The target was 30S ribosomal protein 3, chloroplastic, from Cyanidiaceae, or possibly one domain of it.

Target sequence: MKLKLKTVSSAHLLAIAVDQMLTATVFMPVTCYYFWPRTDAWNLLKTELESKVWIPISQRKQLLDEATHVINHWQNHAFLLVITGFLCYSS

Starting nanobody (VHH), numbered sequentially along the chain: QVQLVESGGGSVQAGGSLRLSCVASGDTSRLNNFGWFRQAPGKEREGVAALIKSDGSTYYADSVKGRFTVSLDNAKNTVYLQMNSLKPEDTALYYCAARPRFEPGYEGDPNDVYWGQGTQVTVSA

Predicted starting complex, target first:
């Protein structure tokens, strides 16, 4: 069983979900998409993955570590766009 | 629980130089994004320069490229803004900002950017 992060990003939004790869070309959704910068997104993703008791603990940890890396990469880019005037934060 | 304190502002003639400092204290181990912003009277606050600690990248507003340099002294938890070839339009209140990296186990807050109180820079013709 192979689980994979699925990510979609733009300057304003990061979306993360988890899929199961059944074959190299066939996959099935495991979670909903969760969206940043929503403050509850991390806990909702983590809780949904934990609720799926069939996911090995080591694989869940690996997926959440990968998600942390993706979130930080996106945050760095978003921060730079504010500085250079490409984005406006409403506060 | 991070405090940022700016210093190094002052008055200088056009063409001069100043170096601003921003000392971070408190729980600084997670800070990763550092920025300088400025606000002139009657204008909106604007970004000036940024530094990403994790990869060393630096970025600048077009109006200051080639004149300003941002740097970080990790040992002192201090971010600097070297300002050269100053112009009257650089006159503003300069703010330091810092943002922690996301880490699991810390509660996220969309307002997790820390701000200093600012240091005045005045450039006379």
């Amino acid at each position: 069983m192979k689980l994979k992060l699925k990510t979609v990003s733009s300057a304003h939004l990061l979306a993360i979900a988890v899929d199961q790869m059944l074959t190299a070309t066939v996959f099935m959704p495991v979670t909903c998409y969760y969206f940043w910068p929503r403050t509850d997104a991390w806990n909702l993703l983590k809780t949904e993955l934990e609720s799926k008791v069939w996911i090995p603990i080591s694989q869940r940890k690996q997926l959440l570590d990968e998600a942390t890396h993706v979130i930080n990469h996106w945050q760095n880019h978003a921060f730079l766009l504010v500085i250079t005037g490409f984005l406006c934060y409403s506060s | 629980q991070v405090q940022l304190v700016e210093s190094g502002g002052g008055s200088v003639q056009a063409g001069g130089s100043l170096r601003l400092s921003c000392v971070a204290s408190g729980d600084t181990s997670r800070l990763n994004n550092f920025g300088w912003f400025r606000q002139a009277p009657g204008k909106e606050r604007e970004g000036v320069a940024a530094l990403i600690k994790s990869d060393g990248s630096t970025y600048y507003a077009d109006s200051v490229k080639g004149r300003f340099t941002v740097s970080l002294d990790n040992a002192k938890n201090t971010v600097y803004l070297q300002m050269n070839s100053l112009k009257p339009e650089d006159t503003a209140l300069y703010y330091c900002a810092a943002r922690p990296r996301f880490e699991p186990g810390y509660e996220g807050d969309p307002n997790d950017v820390y701000w200093g109180q600012g240091t005045q820079v005045t450039v006379s013709a």

All structures and outcomes here were computed rather than measured, with each effect judged by comparing predicted interfaces.

## Candidate 1

For this binder, A to W at framework-adjacent CDR2 position 50 greatly hindered predicted binding relative to the incumbent, the best design so far. A50 had rested against the target's helical F79 and I83, and with tryptophan the complex could not be modelled reliably. The large ring probably had no room where a methyl group fitted.

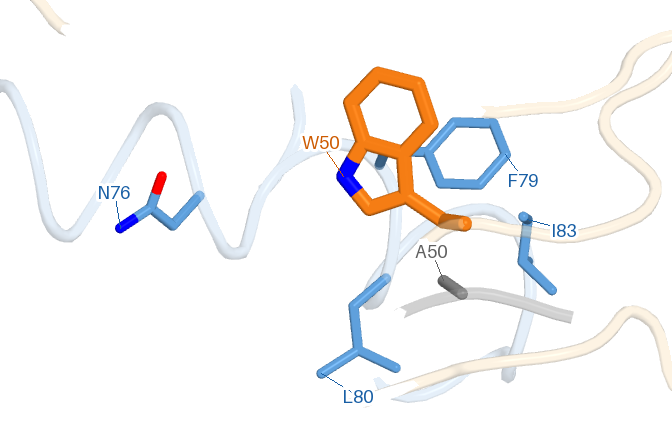
A to W at position 50 near target N76, F79, L80 and I83, with the old side chain gray, the new one orange and target residues blue. Here and below, any dashes link polar atoms that lie close in one sampled model; the text goes by what most predictions agree on, which may be fewer bonds.

## Candidate 2

With P to A at CDR3 position 104, the binder was predicted to underperform the incumbent. P104 had lain against the target's W42 and T68, while the variant found no dependable placement. Alanine offers less nonpolar surface and a more flexible backbone, and either may have mattered.

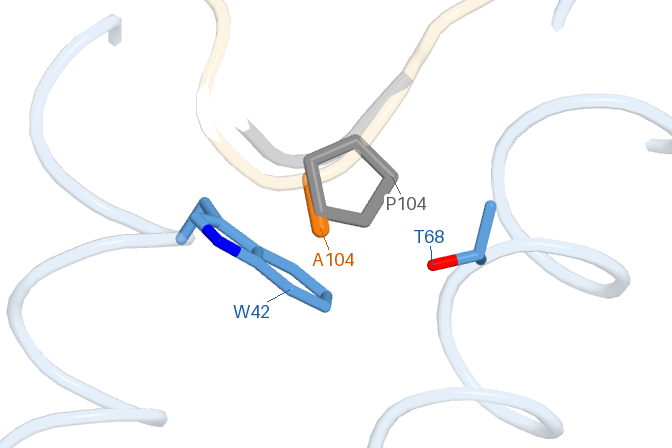
P to A at position 104, with target W42 and T68.

## Candidate 3

After G to D at CDR1 position 35 and S to L at CDR2 position 54, predicted affinity was far lower. G35 had only grazed the target's F79 and I83, and S54 its N76. The new complex was too uncertain to read. A charge beside hydrophobic residues could be costly, but the swaps were not separated.

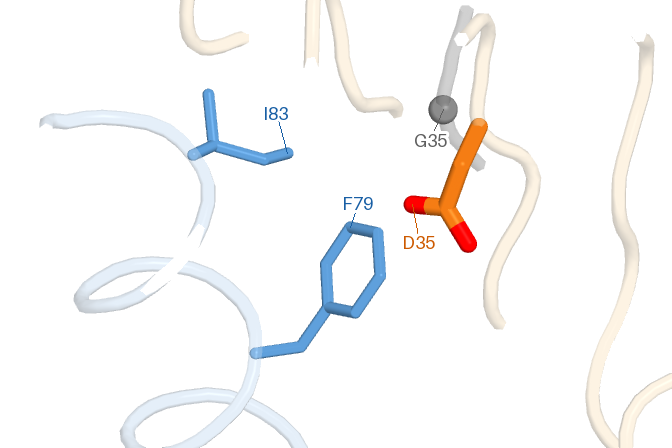
G to D at position 35, with target F79 and I83.

## Candidate 4

Swapping N to T at position 32 and N to V at position 33, both in CDR1, gave a weaker predicted binder. Both asparagines had hydrogen-bonded to the target's N76, and N33 also touched its F79. No reliable arrangement emerged. Threonine is shorter and valine's side chain cannot hydrogen-bond, so the polar pairing may have suffered.

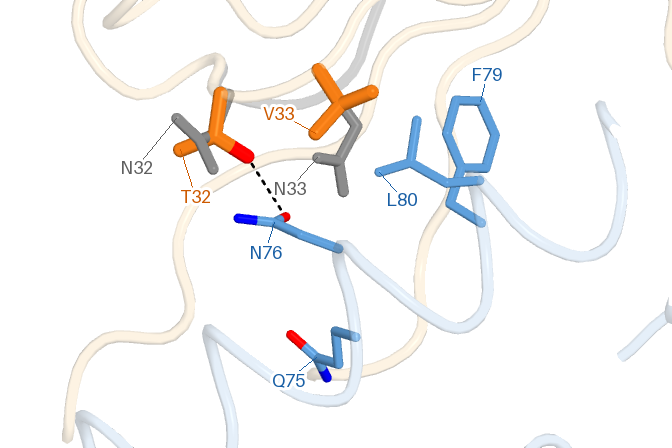
N to T at position 32 and N to V at position 33, with target Q75, N76, F79 and L80.

## Candidate 5

S to V at CDR2 position 54 with P to I at CDR3 position 100 weakened predicted affinity. S54 had brushed the target's N76 and P100 its Q75, and the variant's docking was uncertain. Such marginal contacts did not explain the loss.

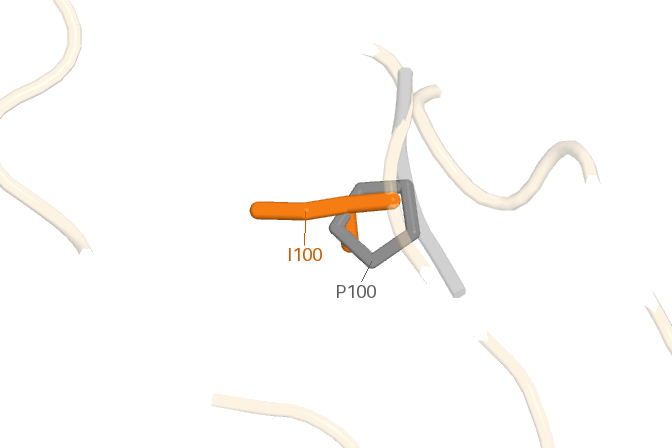
P to I at position 100, with no target residue close enough to draw.

## Candidate 6

N to R at position 33 and F to Y at position 34, in CDR1, likely made the binder much looser than the incumbent. N33 had bonded to the target's N76 and leaned on its F79, which F34 scarcely reached. The pair gave no trustworthy complex. Long, charged arginine may have suited the site poorly, though the added hydroxyl could also have contributed.

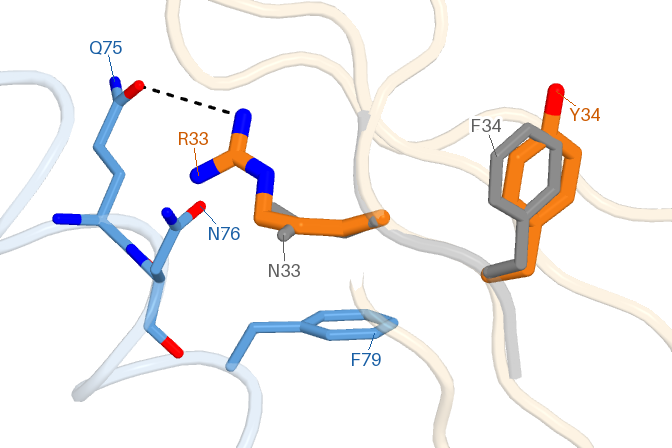
N to R at position 33 and F to Y at position 34, with target Q75, N76 and F79.

## Candidate 7

For this binder, N to L at CDR1 position 33 with F to M at CDR3 position 102 severely hindered predicted binding. F102 had nestled against the target's W42, T68 and I71, its backbone bonding to N72. The variant could not be placed with confidence. It lacked both that aromatic ring and the amide that bonded to target N76, and either loss might have been responsible.

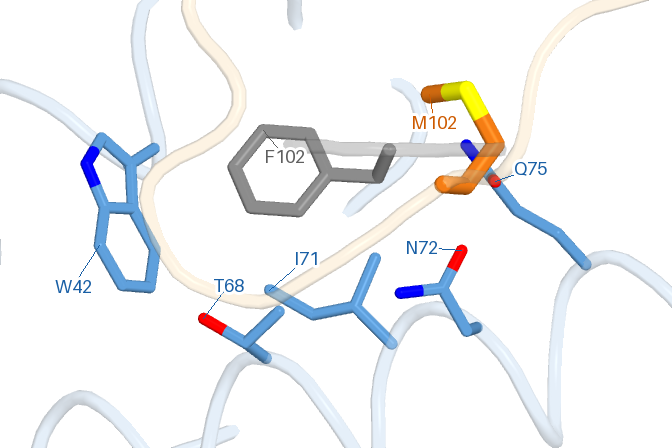
F to M at position 102, with the variant laid onto the earlier pose beside target W42, T68, I71, N72 and Q75.

## Candidate 8

Carrying N to I at CDR1 position 33 alone, the binder underperformed the incumbent in the prediction. No convincing complex formed. Isoleucine could in principle cover the target's F79 but cannot replace the hydrogen bond to its N76, suggesting that nonpolar contact alone was not enough here.

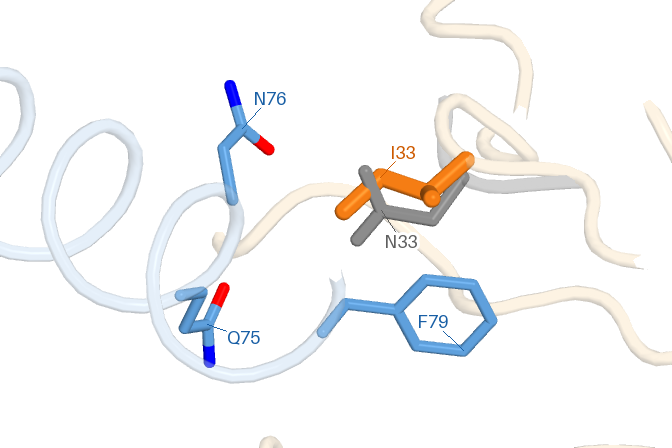
N to I at position 33, with target Q75, N76 and F79.

## Candidate 9

After N to K at CDR1 position 33, computed affinity was much lower. The binding geometry was again unresolved. Lysine can donate hydrogen bonds, but it is long and charged, so the spot between the target's N76 and F79 seemed to favor asparagine's compact, neutral amide.

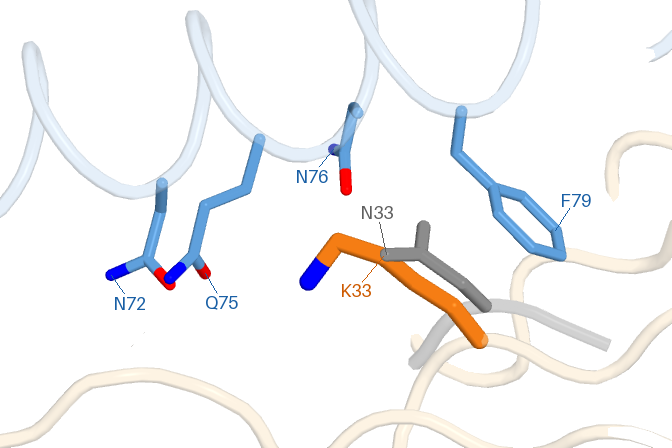
N to K at position 33, with target N72, Q75, N76 and F79.

## Candidate 10

Swapping N to L at position 111 and V to I at position 113, both in CDR3, gave a far stronger predicted binder, which became the incumbent. Neither old residue had held a consistent contact. L111 now met the target's P37 and W74, and I113 its F79 and V82, so together they plausibly buried more hydrophobic surface.

Other contacts rearranged. Binder R45 reached target Y89, binder Y59 moved from L80 to I83, binder R99 shifted its packing from Q75 to F79, and binder P104 left T68.

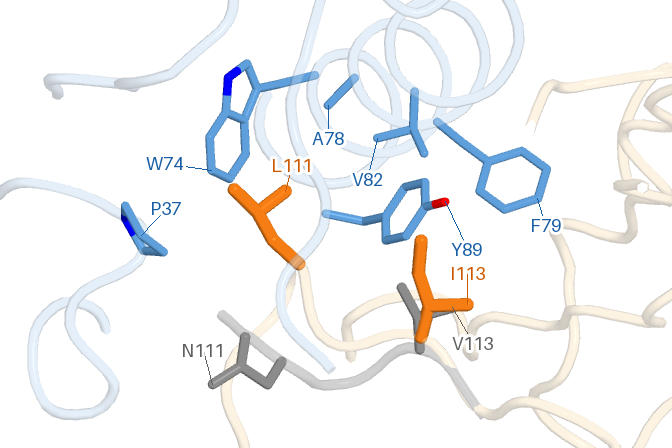
N to L at position 111 and V to I at position 113, with the old binder laid onto the new pose beside target P37, W74, A78, F79, V82 and Y89.

## Candidate 11

G to A at CDR1 position 35 with L to V at CDR3 position 111 sharply weakened predicted affinity. A35 pressed on the target's F79 and I83, which glycine had only skimmed, while V111 lost leucine's hold on P37 and W74. The binder shifted, its R45 leaving target Y89 and its Y59 trading I83 and T84 for L80. Crowding at 35, shorter reach at 111, or both could have been the cause.

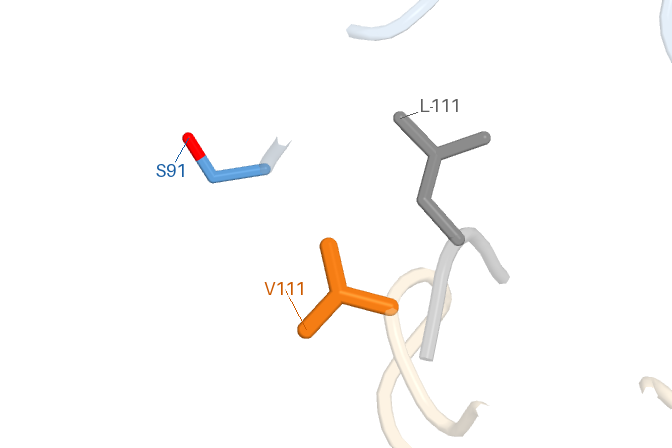
L to V at position 111, with the old binder laid onto the new pose beside target S91.

## Candidate 12

R to A at position 101 and L to V at position 111, in CDR3, likely made the binder far looser. R101 had lightly touched the target's N72 and Q75, and alanine kept only the touch on N72. V111 again missed target P37 and W74, and binder P100 lost its backbone bond to Q75. Valine may have been too short, but it was never tested alone.

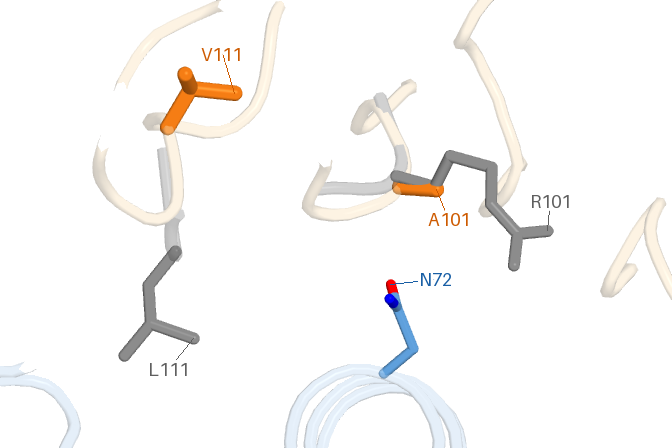
R to A at position 101 and L to V at position 111, with the old binder laid onto the new pose beside target N72.

## Candidate 13

For this binder, P to K at CDR3 position 110 hindered predicted binding. P110 had sat against the target's P37, W74 and Q75, with a backbone hydrogen bond to Q75. Lysine kept just a faint touch on Q75, and binder P100 lost its own bond to that residue. This largely nonpolar site apparently suited a charged side chain poorly.

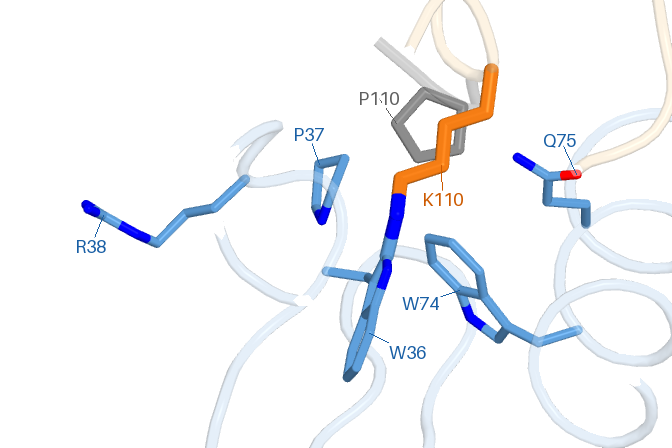
P to K at position 110, with target W36, P37, R38, W74 and Q75.

## Candidate 14

With G to V at CDR1 position 35, the binder was predicted to fall far short of the incumbent. Valine made firmer contact with the target's F79, but binder Y59 slid from I83 and T84 to L80, and binder R45 left Y89. Every candidate with a side chain at 35 had fared much worse, suggesting that glycine let the target helix sit close.

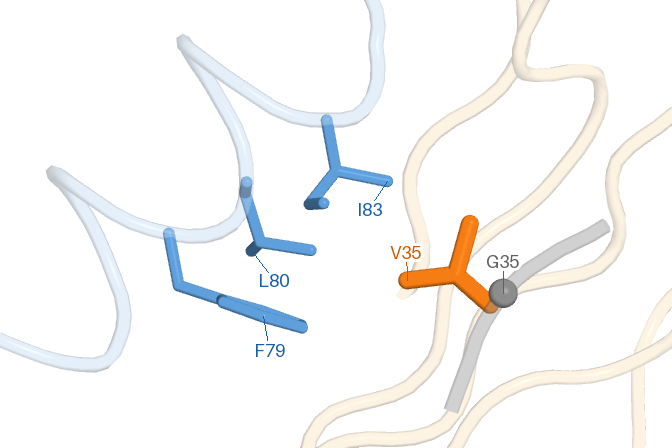
G to V at position 35, with target F79, L80 and I83.

## Candidate 15

After Y to L at CDR2 position 59 and L to K at CDR3 position 111, predicted affinity was about the same, and the incumbent stayed. L59 kept tyrosine's contacts with the target's I83 and T84 and added L80. K111 lost target P37 and W74, and binder F102 lost a backbone bond to Q75. Meanwhile binder R99 hydrogen-bonded to target Y89, which I113 also reached. Gains may have offset losses, so leucine at 111 was not indispensable in this combination.

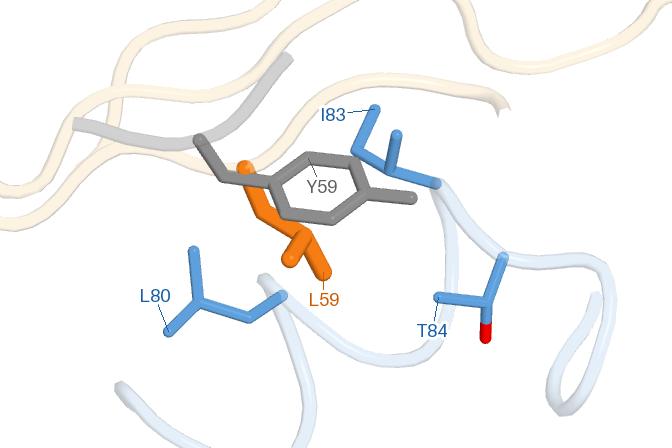
Y to L at position 59, with target L80, I83 and T84.

## Candidate 16

Swapping P to Q at position 100 and P to I at position 110, both in CDR3, produced a stronger predicted binder and a new incumbent. Both positions kept their backbone bonds to the target's Q75. I110 also retained proline's packing on target P37, W74 and Q75 and extended it to W36. That wider hydrophobic coverage was a plausible reason, although the glutamine's share remained unknown.

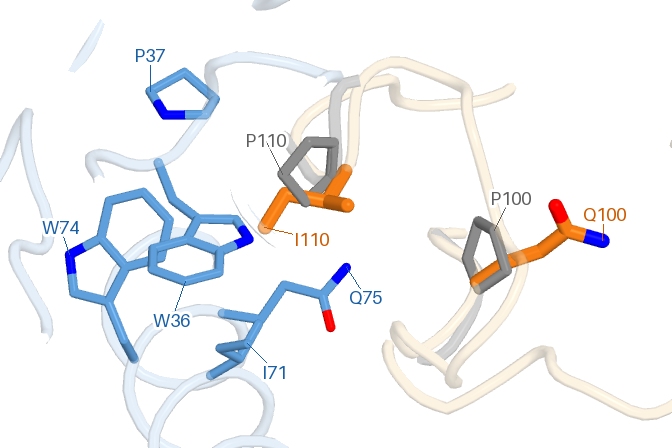
P to Q at position 100 and P to I at position 110, with target W36, P37, I71, W74 and Q75.

## Candidate 17

D to P at CDR3 position 109 improved predicted affinity, and this candidate became the incumbent. Aspartate had hovered at the edge of the target's loop residues P37 and T39. Proline settled against T39, and binder E107 gained contact with target W42. Removing a charge and stiffening CDR3 may both have helped.

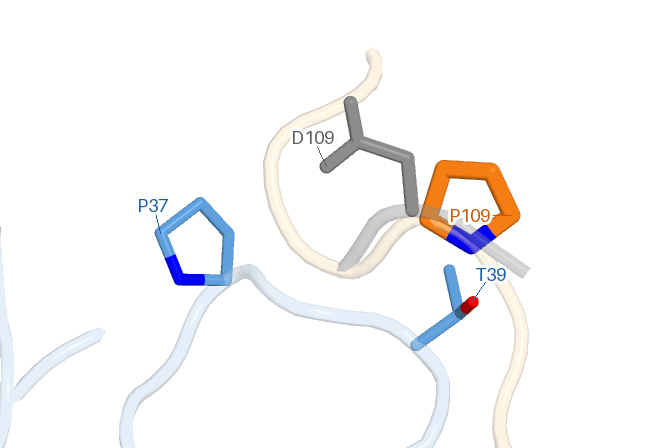
D to P at position 109, with target P37 and T39.

## Candidate 18

F to W at position 102 and G to P at position 108, in CDR3, likely made the binder looser than the incumbent. W102 kept phenylalanine's packing and added the target's W36, while P108 met W36, P37 and D40, where glycine had only grazed T39. However, binder positions 100 and 102 lost their backbone bonds to target Q75, E107 left W42, and P109 left T39. The added bulk or rigidity may have displaced the loop.

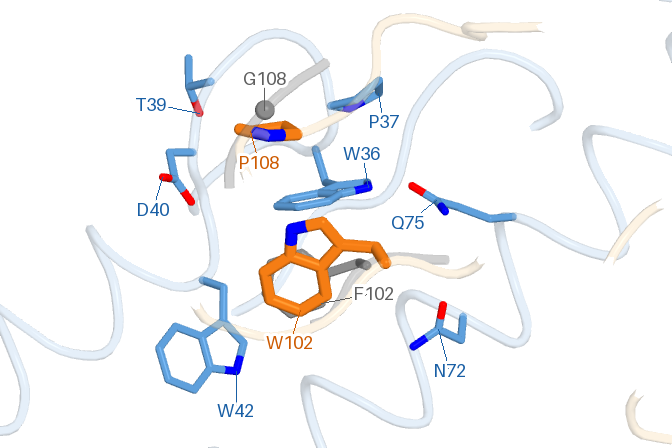
F to W at position 102 and G to P at position 108, with target W36, P37, T39, D40, W42, N72 and Q75.

## Overall result

The best design was candidate 17, which carried Q100, P109, I110, L111 and I113. It had a confidently modelled interface and was predicted to bind far better than the starting nanobody.

Final sequence: QVQLVESGGGSVQAGGSLRLSCVASGDTSRLNNFGWFRQAPGKEREGVAALIKSDGSTYYADSVKGRFTVSLDNAKNTVYLQMNSLKPEDTALYYCAARQRFEPGYEGPILDIYWGQGTQVTVSA

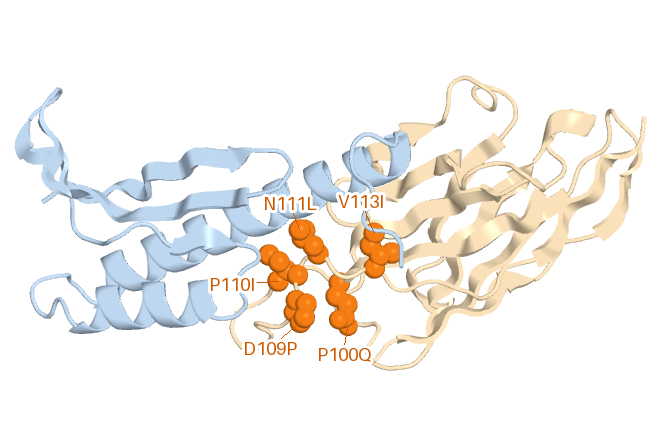
The whole final complex, with the target pale blue, the binder pale orange and side chains that differ from the start as orange spheres.

## What the target wanted

The predictions favored nonpolar CDR3 side chains over the target's hydrophobic surface. Binder I110 and L111 covered the patch around target P37 and W74, I113 covered F79 and V82, and P109 met T39. Binder F102 and P104 lay against target W42, and F37, A50 and Y59 lined the helix from F79 to I83.

They also favored keeping the polar anchors. Binder N32 and N33 bonded to target N76, R99 bonded to the backbone of Q75, and the backbones of Q100, F102 and I110 bonded to Q75, with F102 also bonding to N72.

The predictions argued against any tested side chain at binder position 35, bulk at 50, replacing N33, alanine at 104 and lysine at 110. Valine at 111 and replacements of F102 also fared poorly, though only alongside other swaps. Added packing was favored where it left the close fit to the helix and the bonds to target Q75 intact.